The target is a DUF4397 domain-containing protein from Hymenobacter, possibly a single domain of it: MKHFILLIFLSLGSLLQVSCQKETVTDGVRVRVKNASSYQFKDVHIDTSGGTNDYGRLNAGKETEYAAYTQAYNYAYIKVTIDGRDLVLQPTDYVGETALESGKYTYRVGVSDLAAGRLSLALEKD

The starting binder is an antibody Fv, with each chain numbered sequentially: VH: QVKLVESGGGVVQPGRSLRLSCEASGFTFSKYDMHWVRQAPGKGLEWVAVIFYKYNNIYYADSVKGRFTISRDNSKNTVFMQMDSLRAEDTAVYYCHRERGRPGDLRDYWGQGTLVTVSS VL: DIQMTQSPSTLSASVGDRVTITCRASQFVQNFLAWYQQKPGKAPKLLIYKISSLQSGVPSRFSGSGSETHFTLTISSLQPDDVATYYCQEGFDYRTTFGQGTKVEIK

Predicted starting complex, target first:
């Protein structure tokens, strides 16, 4: 009984150590995109300066899977297609000073003015 | 030392064209976005155009769209602006502007400007 | 597009006075607000970026604050060298917008 419990604790300790290593050994940032608008996005493109990804359709309120990037910032280059029109968020370089720490994040992409083609972006740490 | 030098300004009649140049030195030009900003006499600053180094995306203020064309030649460290169908309201000093860079590049830079006068 | 409205248009104050210039945006502005100083016959000079971050080499009497649609530039003790026109600028994406400017004068 005591030896079985000790072995279980050692196995659980090893399992927890592996889980902690997975959670603590992430060298990059993991980012997903959320469509925080009421519009369907077609052909979503993201460039974090530490990598790029392309996604197909992203329906209103939906999120992509997380992807790993070597580097990302509070802002990113984002292009989405809505009703055959490309909308682009391209921040200037002076606003992207500090790289994000390792972790999981969501870029919440909205549409602040469809007629003017203006996107919005908010970063959430998950 | 970072330096931006505009040229090509002058006096022209409405409907004519001018080509502005901005020659850059002291930084890796191909890694920076470049802007044109203008200022009419006695008036405030007005952003005119940008050419991004990444994706080579180009954008214009509505007041010049379809008439002005920004371009760059990285081999000459130069940004250009072709100004066609000029109007009296285009009269301004035109500045070349490099925004503040990434961490480790702490300053934004402006040229001295080149005057464009559009009058009869 | 975003409209940037500054007030006052002209401000007259004495050396040593605390000066406040306001900038209002027609829409929500995240961290992409800057302040520029321009002296007559000179190109603009960046003072403040990201609402409140002081550009290197700018005197500490300058400060910026605000959020969302309301922003301020403060000069804690006006000096003769501060006579200039000041512009706020929104630059979240490629469509940047300047305020109309505030001229600061010494009485």
């Amino acid at each position: 009984m005591k030896h079985f419990i000790l072995l279980i604790f050692l196995s659980l300790g090893s399992l927890l150590q592996v889980s902690c290593q997975k959670e603590t050994v992430t060298d990059g940032v993991r980012v997903r995109v959320k469509n925080a608008s009421s519009y369907q996005f077609k052909d979503v493109h993201i460039d974090t300066s530490g990598g790029t990804n392309d996604y197909g359709r992203l329906n209103a309120g939906k999120e992509t899977e997380y992807a790993a990037y070597t580097q990302a910032y509070n802002y990113a280059y984002i292009k989405v297609t809505i009703d055959g029109r490309d909308l682009v968020l391209q921040p200037t370089d002076y606003v992207g000073e500090t790289a994000l720490e390792s972790g999981k994040y969501t870029y919440r992409v909205g549409v602040s003015d469809l007629a003017a083609g203006r996107l919005s972006l908010a970063l959430e740490k998950d | 030392q970072v330096k931006l030098v505009e040229s090509g300004g002058g006096v022209v009649q409405p409907g004519r064209s001018l080509r502005l140049s901005c020659e850059a030195s002291g930084f890796t030009f191909s890694k920076y976005d470049m802007h044109w900003v203008r200022q009419a006499p006695g008036k405030g600053l007005e952003w005119v155009a940008v050419i991004f180094y990444k994706y080579n995306n180009i954008y214009y203020a509505d007041s010049v769209k379809g008439r002005f064309t920004i371009s760059r030649d990285n081999s000459k460290n130069t940004v250009f602006m072709q100004m066609d169908s000029l109007r009296a309201e285009d009269t301004a000093v035109y500045y070349c502007h490099r925004e503040r860079g990434r961490p480790g590049d702490l300053r934004d830079y402006w040229g001295q400007g080149t005057l464009v006068t559009v009058s009869s | 597009d975003i409209q940037m409205t500054q007030s006052p248009s002209t401000l007259s104050a004495s050396v040593g006075d605390r000066v406040t210039i306001t900038c209002r945006a027609s829409q929500f502005v995240q961290n992409f607000l800057a302040w520029y100083q321009q002296k007559p016959g000179k190109a603009p000079k960046l003072l403040i970026y990201k609402i409140s971050s002081l550009q290197s080499g700018v005197p500490s009497r300058f400060s910026g604050s605000g959020s969302e649609t309301h922003f301020t530039l403060t000069i804690s003790s006006l000096q003769p060298d501060d006579v200039a026109t000041y512009y706020c600028q929104e630059g979240f994406d490629y469509r940047t917008t300047f305020g109309q400017g505030t001229k600061v004068e010494i009485k």

The site combines target strand residues, including H45, D47, Y77, L89 and R118, with loop residues Y75 and Q90 through E97. Antibody residues are marked heavy or light, and the rest belong to the target. All structures and binding outcomes here are computed, and none has been checked by experiment.

Heavy R100, in CDR-H3, only grazes target D93. What does heavy R100->M do?

Predicted binding is about the same, so the starting design remains the current lead. The methionine rests against V95, but light N31 loses its hydrogen bond to Y75, and the two effects may cancel.

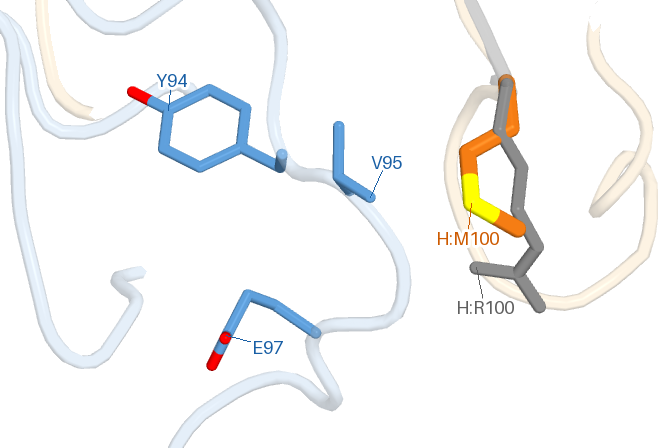
Heavy R100->M is shown with the old side chain gray, the new one orange, and target Y94, V95 and E97 blue. These views use one predicted model apiece and draw its polar contacts as dashes; the text follows the consensus of the predictions, so the two can differ.

Heavy Y55 in CDR-H2 hydrogen-bonds to target H45 and D47 and lies against Y77. In CDR-L3, light F92 contacts L89 and light D93 forms a salt bridge with R118, while framework light Y49 has no stable contact. How do heavy Y55->F with light Y49->E, F92->Y and D93->Y fare together?

They come out far behind in the prediction and are dropped. The variant cannot be placed reliably on the target, so its contacts are unknown. Losing the hydroxyl of heavy Y55 is a plausible cause, but no substitution is isolated.

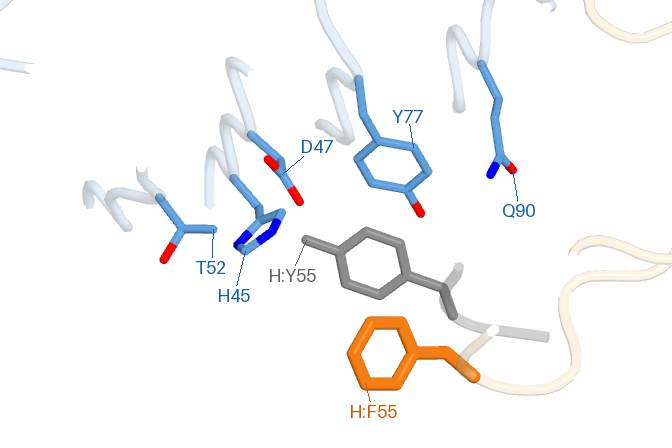
Heavy Y55->F is laid onto the earlier design's pose beside target H45, D47 and Y77.

What if light F92->Q is made alone, replacing the ring that rests on target L89?

The prediction hardly moves, and the current lead stays. Glutamine only brushes L89, P91 and L121, and the bond from light N31 to Y75 disappears. The ring seems to contribute little here.

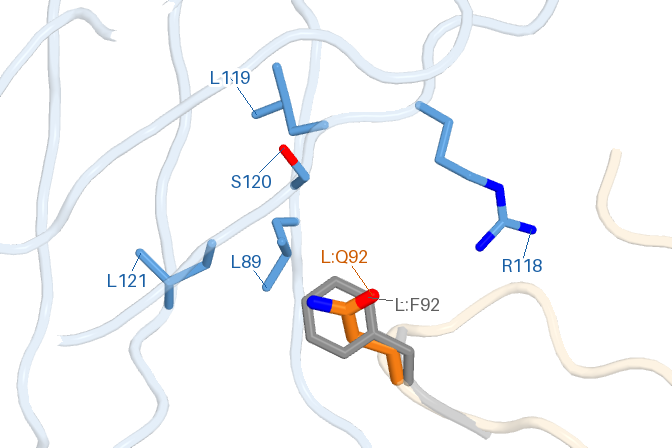
Light F92->Q appears with target L89, R118 and L121.

Heavy D33 in CDR-H1 has no lasting contact, light D93 pairs with target R118, and light Y94 skims V88 and Q90. What follows from heavy D33->N with light D93->Y and Y94->Q?

This variant is predicted to bind more tightly and becomes the current lead. Heavy N33 hydrogen-bonds to the T92 backbone, and light Y93 settles against Y75, L89 and P91. Light Q94 bonds to the V88 backbone and pairs backbone to backbone with Q90. A closer fit along this stretch probably outweighs the loss of the salt bridges from light D93 and E90 to R118, though the credit belongs to the group.

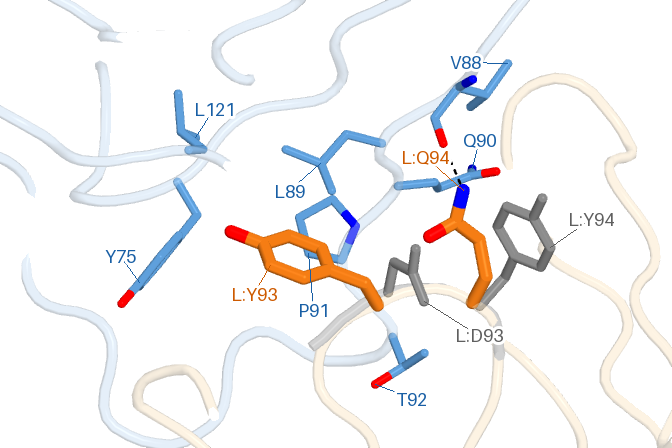
Light D93->Y and Y94->Q are drawn with target Y75 and V88 through T92.

Heavy F52, in CDR-H2, now lies against target Q90, P91 and T92. Does heavy F52->S help or hurt?

It is expected to hurt and is not kept. Serine retains only the Q90 contact, while heavy N57 and the heavy K54 backbone lose their hydrogen bonds to Q90. The ring may hold these neighbors in position.

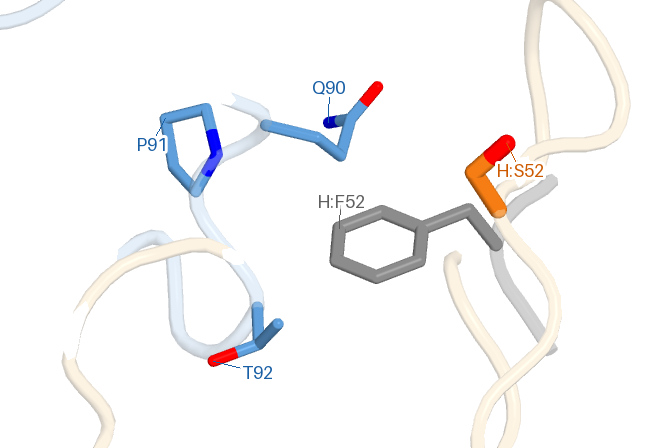
Heavy F52->S is shown beside target Q90, P91 and T92.

In the current lead, light F92 touches target Y75 and P91, and its backbone hydrogen-bonds to T92. How does light F92->Q fare in this setting?

It comes out ahead in the prediction and is carried forward. Glutamine preserves the Y75 contact and the bonds to T92, while heavy E99 and R102 lose contacts, so the interface offers no clear explanation. A substitution that is neutral in one background can matter once its neighbors change.

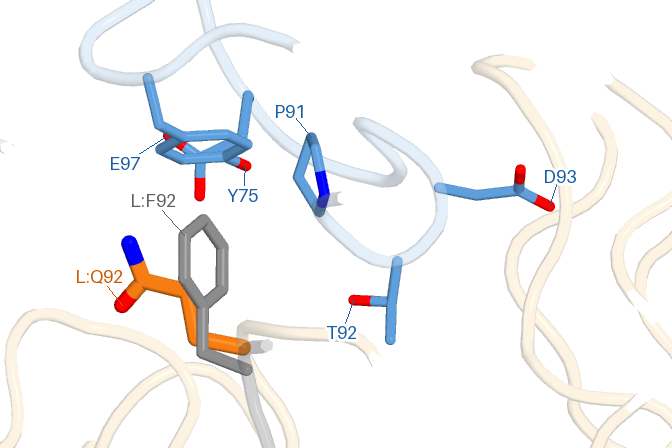
Light F92->Q appears with target Y75, P91 and T92.

Heavy F52 sits against target Q90 and T92. What does the larger ring of heavy F52->W bring?

It is predicted to weaken binding greatly, so phenylalanine stays. Tryptophan reaches Y77 and Q90, and new packing appears elsewhere, but heavy K54, N57 and Y59 all lose hydrogen bonds to Q90. As with serine, a different shape seems to disturb that network.

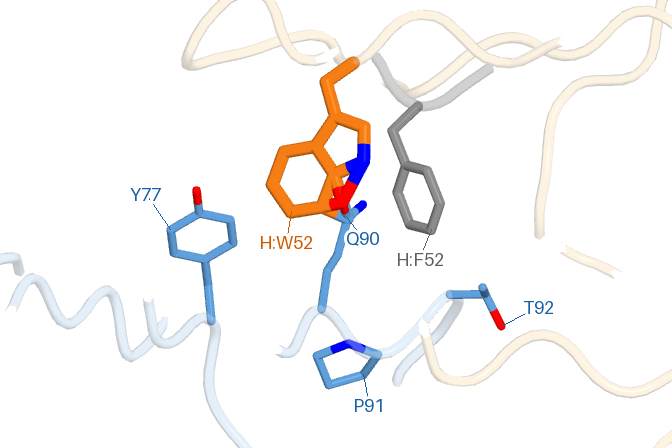
Heavy F52->W is drawn with target Y77, Q90, P91 and T92.

Light G91, in CDR-L3, hydrogen-bonds to target T92 through its backbone. What is the effect of light G91->Q?

The two designs are about level by the score, and glycine is retained. The bond to T92 survives, presumably because it needs no particular side chain.

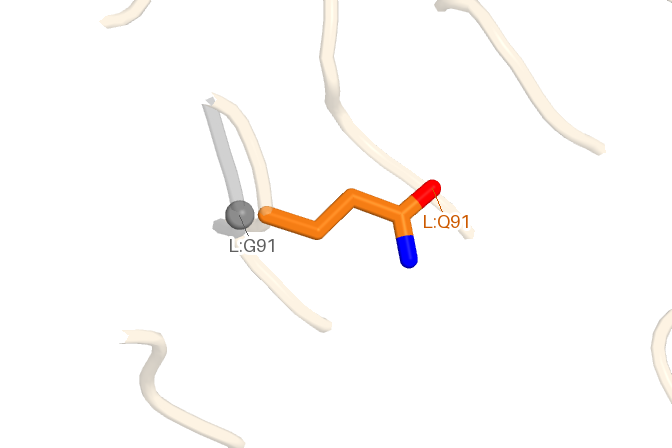
Light G91->Q is shown with no target residue near enough to draw.

Light Q94 hydrogen-bonds to the backbone of target V88 and Q90. How does light Q94->R compare?

The variant is predicted to bind more weakly and is set aside. Arginine keeps the backbone pairing with Q90, but its side chain bonds instead to the backbone of A116 and G117, close to the positive R118. Heavy K54 and Y59 also lose bonds to Q90. Charge repulsion and the lost bonds may both contribute.

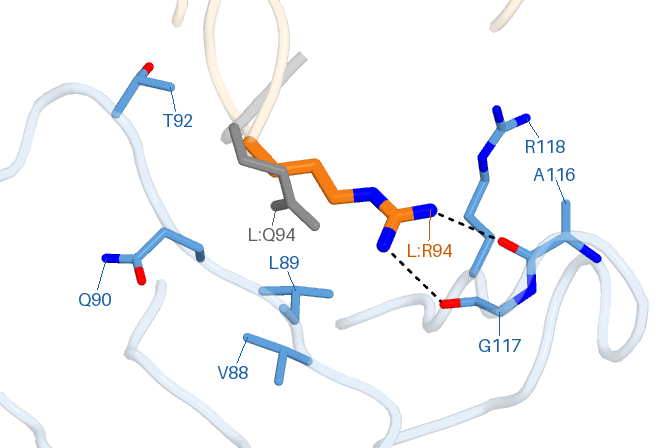
Light Q94->R appears with target V88, Q90, A116, G117 and R118.

Light R95, also in CDR-L3, lies against target R118, which carries the same charge. What happens with light R95->W?

The substitution is predicted to strengthen binding and joins the current lead. Tryptophan makes no consistent target contact in this model, so the gain probably comes from removing repulsion.

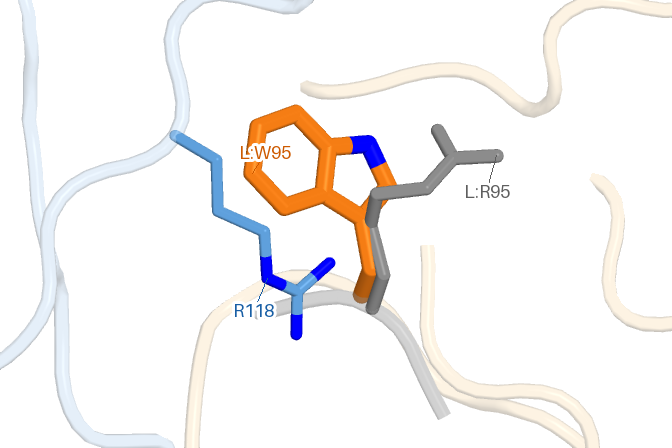
Light R95->W is shown with target R118.

Heavy F29 in CDR-H1 and heavy Y53 in CDR-H2 lack stable contacts. Heavy R100 grazes target D93 and V95, and light F32 in CDR-L1 grazes T92. What comes of heavy F29->V, Y53->H and R100->M with light F32->M?

The combination is superior by the score and becomes the current lead. Heavy H53 touches and hydrogen-bonds to target D93, and heavy M100 gives V95 a nonpolar partner. Heavy V29 still has no stable contact, and light M32 only skims Y75 and E97. The histidine bond is an appealing explanation, since heavy R100->M alone is neutral in the starting design, but this trial cannot separate the four.

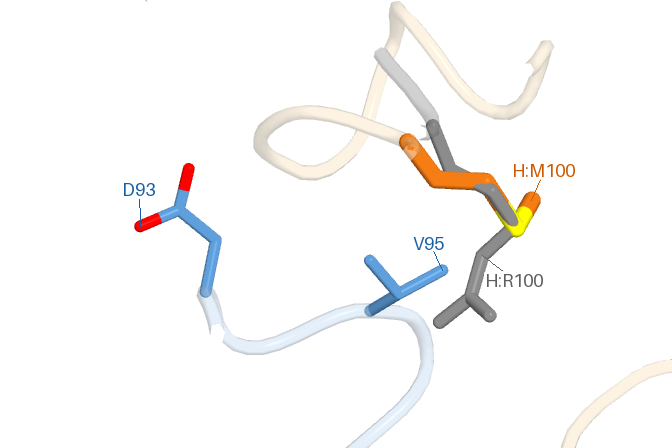
Heavy R100->M is drawn beside target D93 and V95.

Heavy F52 now rests on target Q90. Where does the branched side chain of heavy F52->I leave the design?

It falls far behind in the prediction and is discarded. Isoleucine still contacts Q90, and light Q30 gains a bond to the L121 backbone, but the heavy K54 backbone loses its bond to Q90. All three replacements of heavy F52 share that loss, suggesting that phenylalanine's shape supports the loop in a way hydrophobicity alone does not.

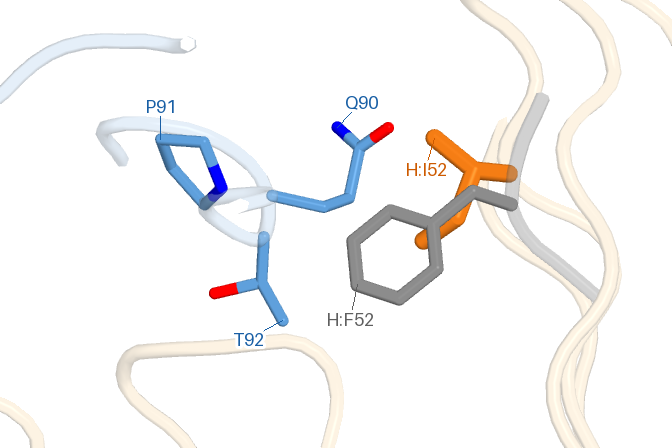
Heavy F52->I appears with target Q90, P91 and T92.

Heavy N33 now makes only glancing contact with target T92 and D93. What does heavy N33->H change?

The result is inferior by the score, so asparagine stays. Histidine presses against both residues and hydrogen-bonds to D93, but light G91 loses its backbone bond to T92. The bulkier ring may shift the target loop at the light chain's expense.

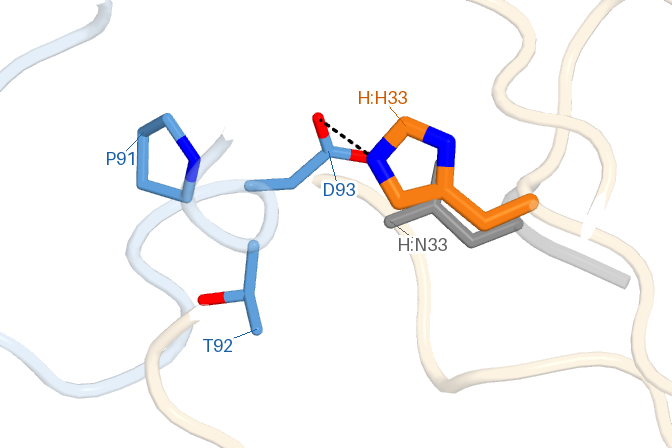
Heavy N33->H is shown beside target P91, T92 and D93.

In the current lead, the light G91 backbone still bonds to target T92. Does adding a charge with light G91->R matter?

Predicted binding is essentially unchanged, and the substitution is not adopted. As with glutamine, the backbone bond persists, and the side chain probably stays clear of the target.

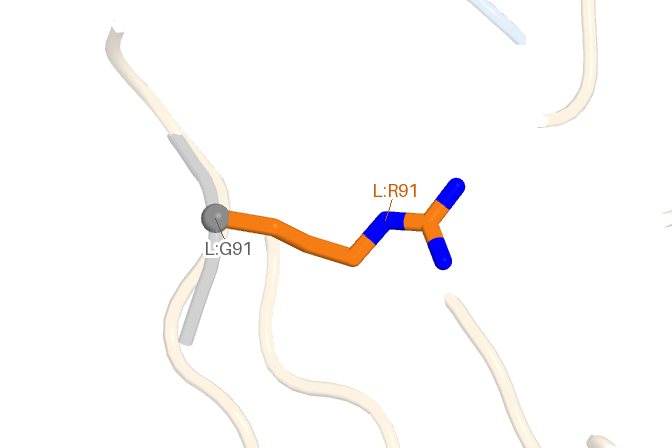
Light G91->R is shown with no target residue within drawing range.

The best design overall comes from the eleventh trial and is predicted to bind far more tightly than the start, with a confidently modelled interface. It carries heavy F29->V, D33->N, Y53->H and R100->M, plus light F32->M, F92->Q, D93->Y, Y94->Q and R95->W.

Its sequence is: VH: QVKLVESGGGVVQPGRSLRLSCEASGFTVSKYNMHWVRQAPGKGLEWVAVIFHKYNNIYYADSVKGRFTISRDNSKNTVFMQMDSLRAEDTAVYYCHREMGRPGDLRDYWGQGTLVTVSS VL: DIQMTQSPSTLSASVGDRVTITCRASQFVQNMLAWYQQKPGKAPKLLIYKISSLQSGVPSRFSGSGSETHFTLTISSLQPDDVATYYCQEGQYQWTTFGQGTKVEIK

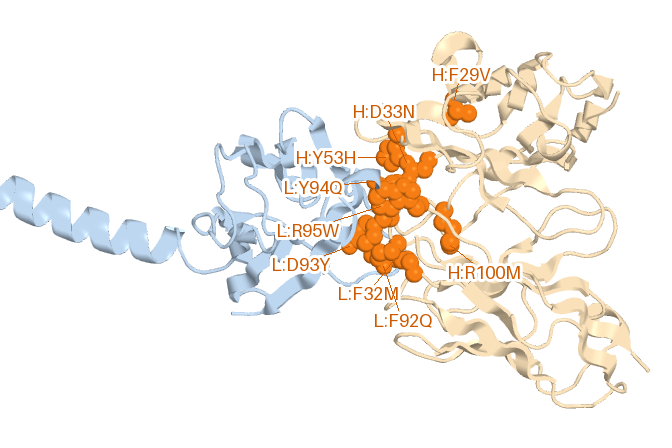
The whole final complex shows the target in pale blue and the binder in pale orange, with side chains that differ from the start as orange spheres.

The predictions favor a binder that holds target V88 through D93 with both chains. On the heavy chain, that means phenylalanine at 52, with heavy K54, N57 and Y59 hydrogen-bonding to Q90. The best model also has heavy Y55 bonding to H45 and D47, heavy K54 pairing with D47, a hydrogen-bonding residue at heavy 53 for D93, and a nonpolar one at heavy 100 for V95, though none of these contributions is isolated.

On the light chain, the predictions favor backbone bonds from positions 91 and 92 to target T92, with glutamine at 92 and some freedom at 91. They also favor an aromatic ring at light 93 against Y75, L89 and P91, glutamine at light 94 for the target backbone, and uncharged tryptophan at light 95, which lies against L89 and R118 in the final model. They argue against arginine at light 94 or 95 near R118, histidine at heavy 33, and substitutions that gain contacts at the cost of the hydrogen bonds to Q90 or the backbone bonds to T92.